An aspartate on one helix of the bacteriocin immunity protein from Companilactobacillus offered its charged side chain to the backbone of a nanobody (VHH) loop. That nanobody was altered in successive mutants, each compared with the best design so far, called the parent. All structures and binding outcomes described here came from computation rather than measurement.

Target sequence: MDKNELMKLIDNAAQDENVKNDQGLFSALLLAYKNLDDGKEFRDVVRKLGGVISTYLMTHQYKAPNDLMVLAKAVQADDQKFWKGTGISHLFW

Starting nanobody: QVQLQESGGGLVQAGGSLRLSCAVSGILASMLIMYWYRQAPGKQRELVAIILPLGATGYADSAKGRFTISRDNTKNTVYLQMDNLKPEDTAVYYCNAERDGRSYWGQGTQVTVSS

Residues are numbered sequentially along each chain, not by an antibody scheme. The aspartate was the target's Asp11, and the loop was the binder's CDR2. Nearby, the binder's Ile33, Leu52 and Pro53 lay against the target's Tyr33, while CDR3 reached the target's Lys34, Asp37 and Asp38.

## Gly58Phe

The Gly58Phe substitution in CDR2 was predicted to enhance affinity. Glycine had only grazed the target's Phe26, whereas the new ring packed against both Phe26 and Leu30. The binder's Ile50 also replaced its Leu52 as a partner of Leu30, and its Thr57 lost a hydrogen bond to the target's Lys20. Covering the hydrophobic patch presumably outweighed that loss, and this mutant became the parent.

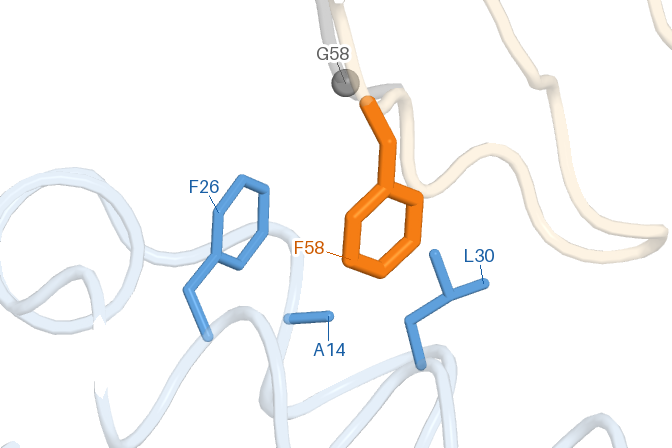
Gly58Phe beside the target's Ala14, Phe26 and Leu30, with the old side chain in gray, the new one in orange and target residues in blue. These views use one predicted model apiece and draw its polar contacts as dashes; a bond that most other predictions lack is treated as absent in the text.

## Glu98Lys

Introducing Glu98Lys into CDR3 greatly decreased the predicted affinity. In the parent, Glu98 sat near the like charges of the target's Asp37 and Asp38, so lysine might have seemed a natural fit, yet no reliable complex was obtained. The target's Lys34, a salt-bridge partner of Glu98 in the starting design, may have repelled a positive side chain. The parent was retained.

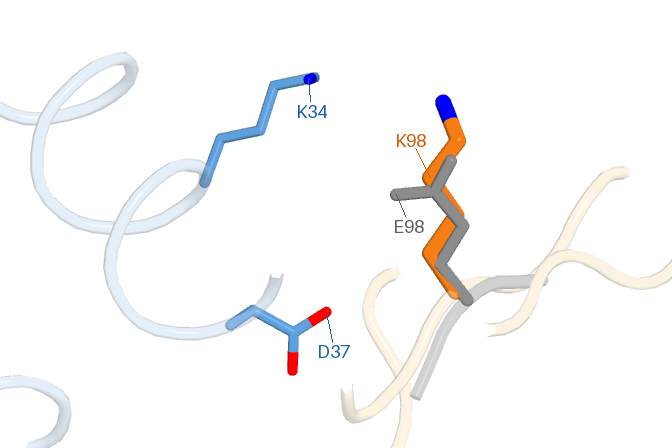
Glu98Lys with the target's Lys34 and Asp37.

## Pro53Val/Leu54Val/Asp100Asn

With Pro53Val/Leu54Val/Asp100Asn, affinity was expected to fall sharply. In the parent's CDR2, Pro53 rested on the target's Tyr33, and Leu54 touched Lys8 and Asp11 while its backbone bonded to Asp11 and Gln15. In CDR3, the backbone of Asp100 bonded to the target's Asp37. The mutant could not be placed with confidence and was discarded, though this result alone could not assign blame.

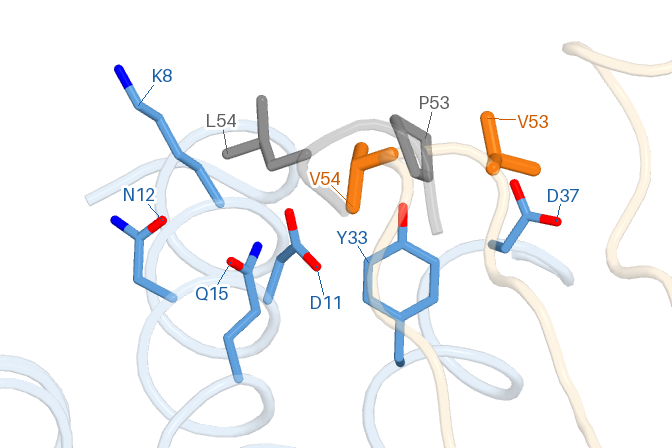
Pro53Val and Leu54Val with the target's Lys8, Asp11, Asn12, Gln15, Tyr33 and Asp37.

## Leu32Tyr/Leu54Val/Asp100Asn

The prediction for Leu32Tyr/Leu54Val/Asp100Asn was, in short, far better. Position 32 in CDR1 made no steady contact as either residue. Val54 gave up the target's Lys8 and Gln15 but kept the packing and backbone bond to Asp11. Asn100 preserved the backbone bond to the target's Asp37 while removing a negative charge beside it, a plausible benefit, although no substitution was isolated. All three passed into the new parent.

Since the preceding mutant shared two of these substitutions, suspicion for its decline fell on Pro53Val, which may have cost CDR2 a rigid turn. A rescue by Tyr32 could not be excluded.

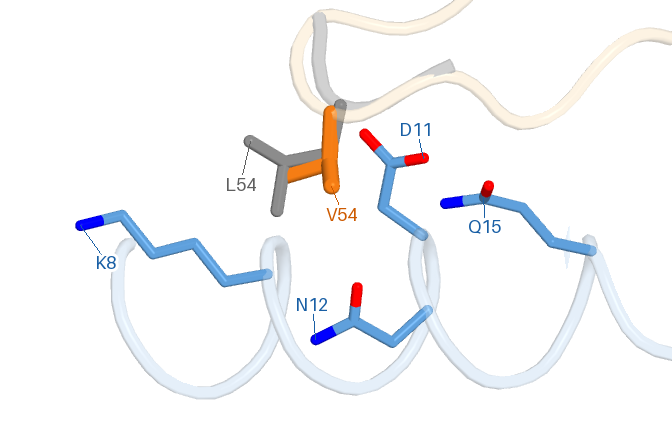
Leu54Val with the target's Lys8, Asp11, Asn12 and Gln15.

## Phe58Gly

The bottom line on Phe58Gly was much poorer predicted binding. Glycine again scarcely reached the target's Phe26, and neither it nor the binder's Ile50 packed against Leu30. The reversion supported the idea that the ring mattered by covering this patch, and Phe58 was kept.

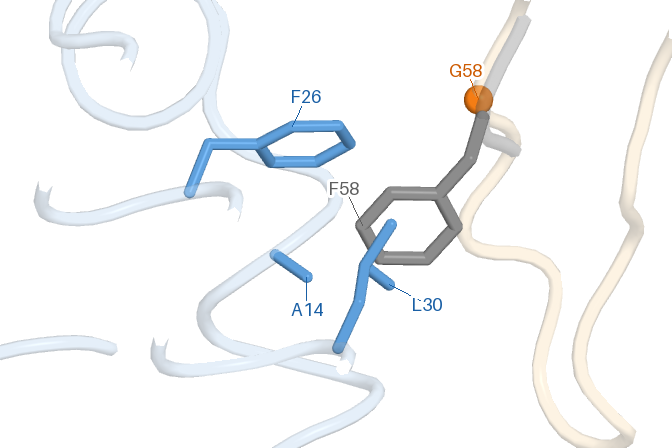
Phe58Gly with the target's Ala14, Phe26 and Leu30.

## Gly55Asn

Carrying Gly55Asn, the binder was predicted to attach far less firmly. The backbone of Gly55 had joined its CDR2 neighbors in hydrogen bonding to the target's Asp11, but the mutant had no dependable binding mode. Glycine permits tight turns and takes little room, and either property may have been needed here. The parent stood.

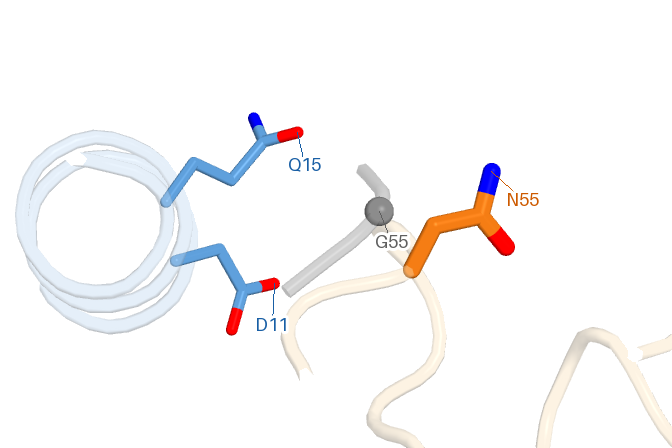
Gly55Asn with the target's Asp11 and Gln15.

## Leu52Val

Leu52Val was computed to be a strongly affinity-reducing substitution. Leucine in CDR2 had spanned the target's Asp11 and Tyr33, and with valine the placement of the binder became uncertain. The shorter side chain, branched close to the backbone, probably fitted that space poorly, so Leu52 remained.

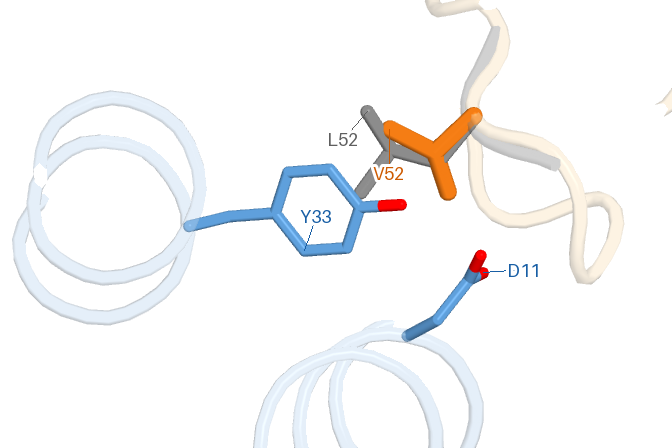
Leu52Val laid onto the parent's pose, with the target's Asp11 and Tyr33.

## Tyr35Phe

Introducing Tyr35Phe into CDR1 lowered the predicted affinity by a wide margin. Tyr35 had only brushed the target's Lys34, yet removing its hydroxyl left no trustworthy complex. The contacts did not explain so large an effect. Tyrosine was retained.

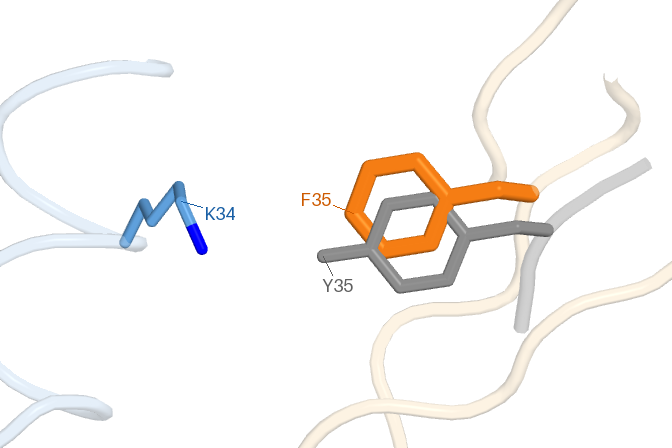
Tyr35Phe with the target's Lys34.

## Phe58Pro

With Phe58Pro, a steep drop in affinity was forecast. The ring that had covered the target's Phe26 and Leu30 was gone, and no convincing pose emerged. Like glycine, proline probably lacked the reach for this patch, and it may also have distorted the backbone. The parent was unchanged.

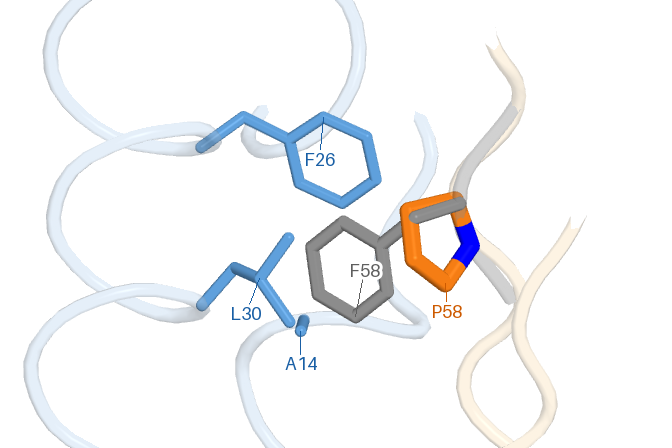
Phe58Pro laid onto the parent's pose, with the target's Ala14, Phe26 and Leu30.

## Asn100Gly

In a word, the prediction for Asn100Gly was worse. Position 100 kept its backbone bond to the target's Asp37, the binder's Arg99 gained a salt bridge to that residue, and its Glu98 no longer lay close to it. However, the binder's Gly101 lost a backbone bond to Asp37. A more flexible, rearranged CDR3 may have cost more than the improved charge pairing returned, and Asn100 stayed.

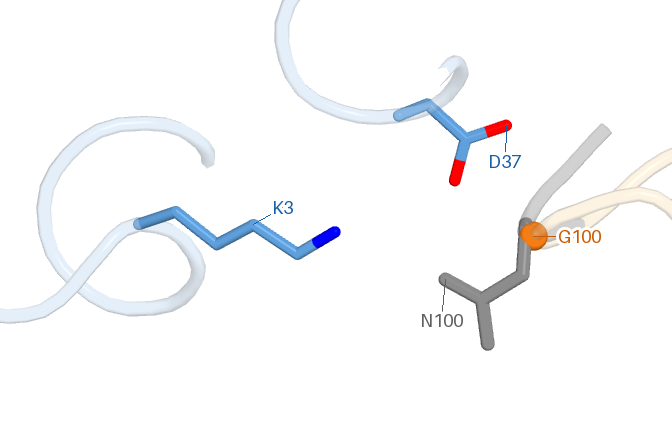
Asn100Gly with the target's Lys3 and Asp37.

## Gly101Arg

For Gly101Arg, the upshot was poorer predicted binding. Glycine had made a backbone hydrogen bond to the target's Asp37, whereas arginine packed against Asp38 without forming a salt bridge. This edge of the site seemed to reward backbone placement more than added positive charge. The substitution was not kept.

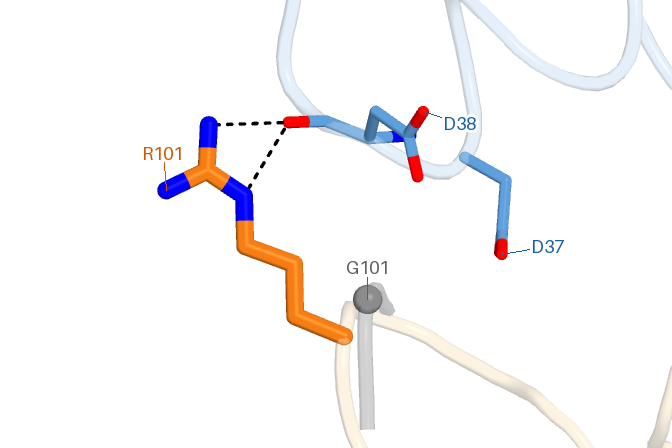
Gly101Arg with the target's Asp37 and Asp38.

## Leu52Asn/Ala56Glu/Gly101Arg

Bearing Leu52Asn/Ala56Glu/Gly101Arg, the binder was expected to hold the target much less firmly. Asparagine replaced the leucine that lay on the target's Asp11 and Tyr33. Glutamate put bulk and negative charge where Ala56 had bonded through its backbone to Asp11 and nestled against Asp11 and Ala14. Gly101Arg had already been unfavorable alone. With no reliable pose, the contributions could not be separated, and the mutant was set aside.

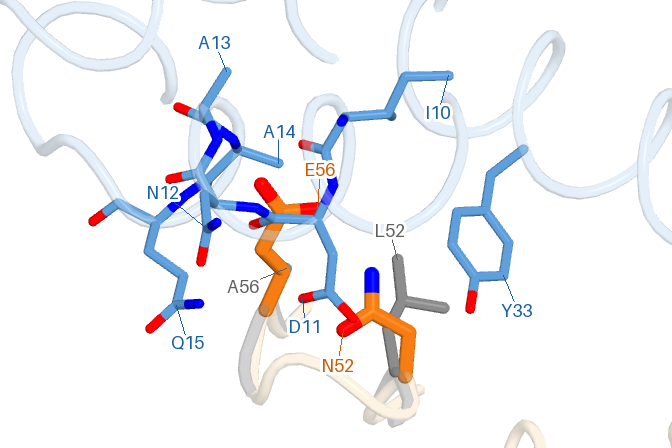
Leu52Asn and Ala56Glu laid onto the parent's pose, with the target's Ile10 through Gln15 and Tyr33.

## Leu52Phe/Gly55Ala/Glu98Arg

Leu52Phe/Gly55Ala/Glu98Arg was modelled as a heavily affinity-reducing combination. It enlarged the side chain between the target's Asp11 and Tyr33, added a methyl group to the turn bonding to Asp11, and reversed the charge near Asp37 and Asp38. The binder found no well-defined placement. Each position had been sensitive on its own, so none could be singled out, and the parent was retained.

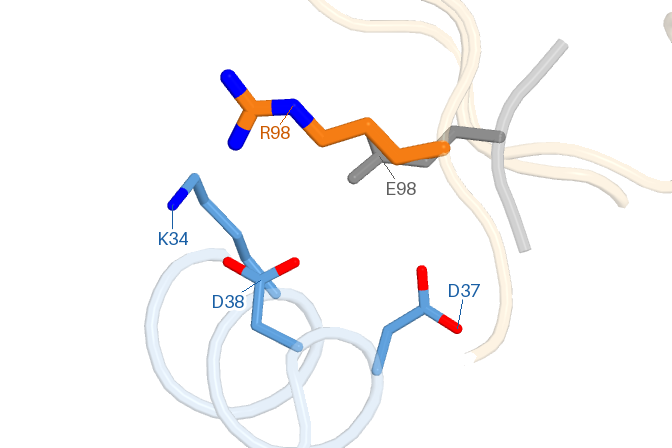
Glu98Arg with the target's Lys34, Asp37 and Asp38.

## Ile33Val

Introducing Ile33Val into CDR1 cut the predicted affinity severely. The binder's Ile33 had packed against the target's Tyr33 and Asp37, and the mutant gave no credible complex. Valine is only one carbon smaller, which suggested that the full reach of isoleucine was needed. Ile33 was kept.

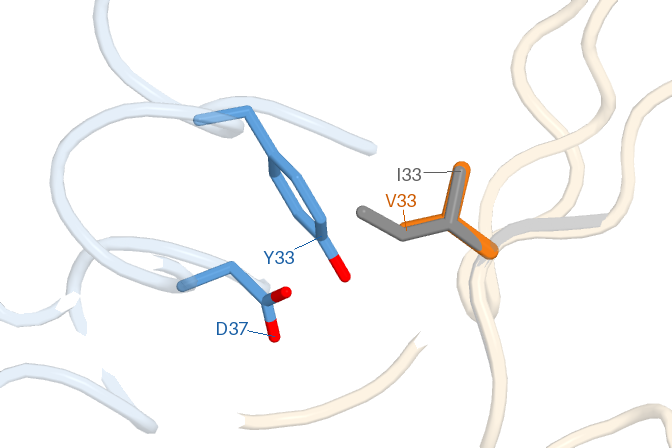
Ile33Val laid onto the parent's pose, with the target's Tyr33 and Asp37.

## Met31Glu

With Met31Glu, affinity was expected to increase. Neither residue at this CDR1 position touched the target steadily, so the contacts offered no explanation. An indirect effect on loop shape or overall charge was possible. This mutant became the parent.

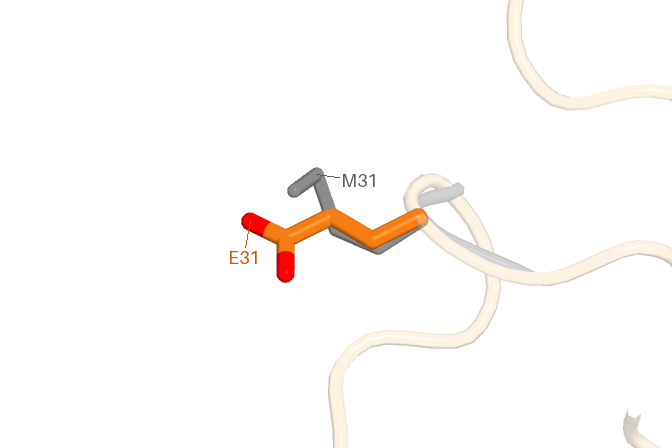
Met31Glu, with no target residue close enough to be drawn.

## Ala56Gln

Put briefly, the prediction for Ala56Gln was far worse. Alanine had fitted against the target's Asp11 and Ala14 while its backbone bonded to Asp11, and glutamine left the binding mode unresolved. Because glutamine is neutral, crowding seemed the likely cause, and it could also have contributed in the Ala56Glu mutant. Alanine was retained.

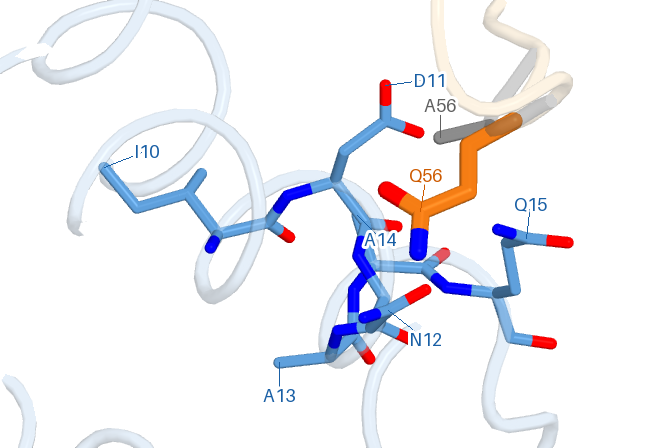
Ala56Gln laid onto the parent's pose, with the target's Ile10 through Gln15.

## What the target favored

The best design carried Met31Glu/Leu32Tyr/Leu54Val/Gly58Phe/Asp100Asn. It was predicted to bind far better than the starting nanobody, with a confidently modelled interface in which Asn100 also hydrogen bonded to the target's Lys3.

Final nanobody: QVQLQESGGGLVQAGGSLRLSCAVSGILASEYIMYWYRQAPGKQRELVAIILPVGATFYADSAKGRFTISRDNTKNTVYLQMDNLKPEDTAVYYCNAERNGRSYWGQGTQVTVSS

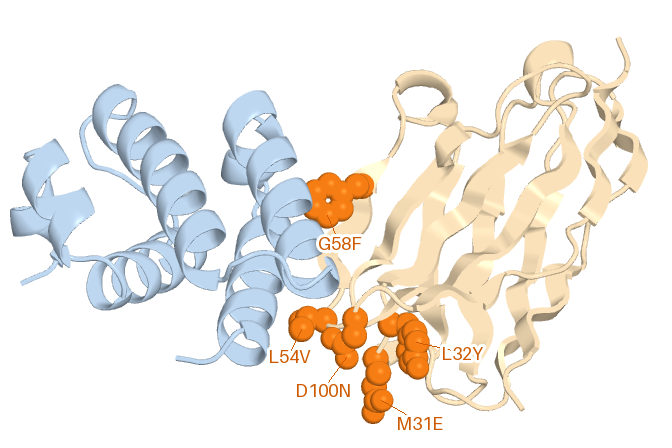
The final complex, with the target in pale blue, the binder in pale orange and side chains that differ from the start as orange spheres.

The predictions favored a compact CDR2 turn, with the backbone of Val54, Gly55 and Ala56 bonding to the target's Asp11. They favored a large aromatic side chain at binder position 58 over the target's Phe26 and Leu30, supported by Ile50, and closely fitted nonpolar residues around the target's Tyr33, namely Ile33, Leu52 and probably Pro53. At the target's Asp37, backbone bonds from a neutral Asn100 and from Gly101 were preferred. The binder's Tyr35 and Glu31 were also favored, for reasons the contacts did not reveal.

The predictions argued against enlarging binder positions 55 and 56, shortening 33, 52 or 58, and putting glycine at 100. They also disfavored positive side chains at 98 and 101, despite the acidic target residues nearby.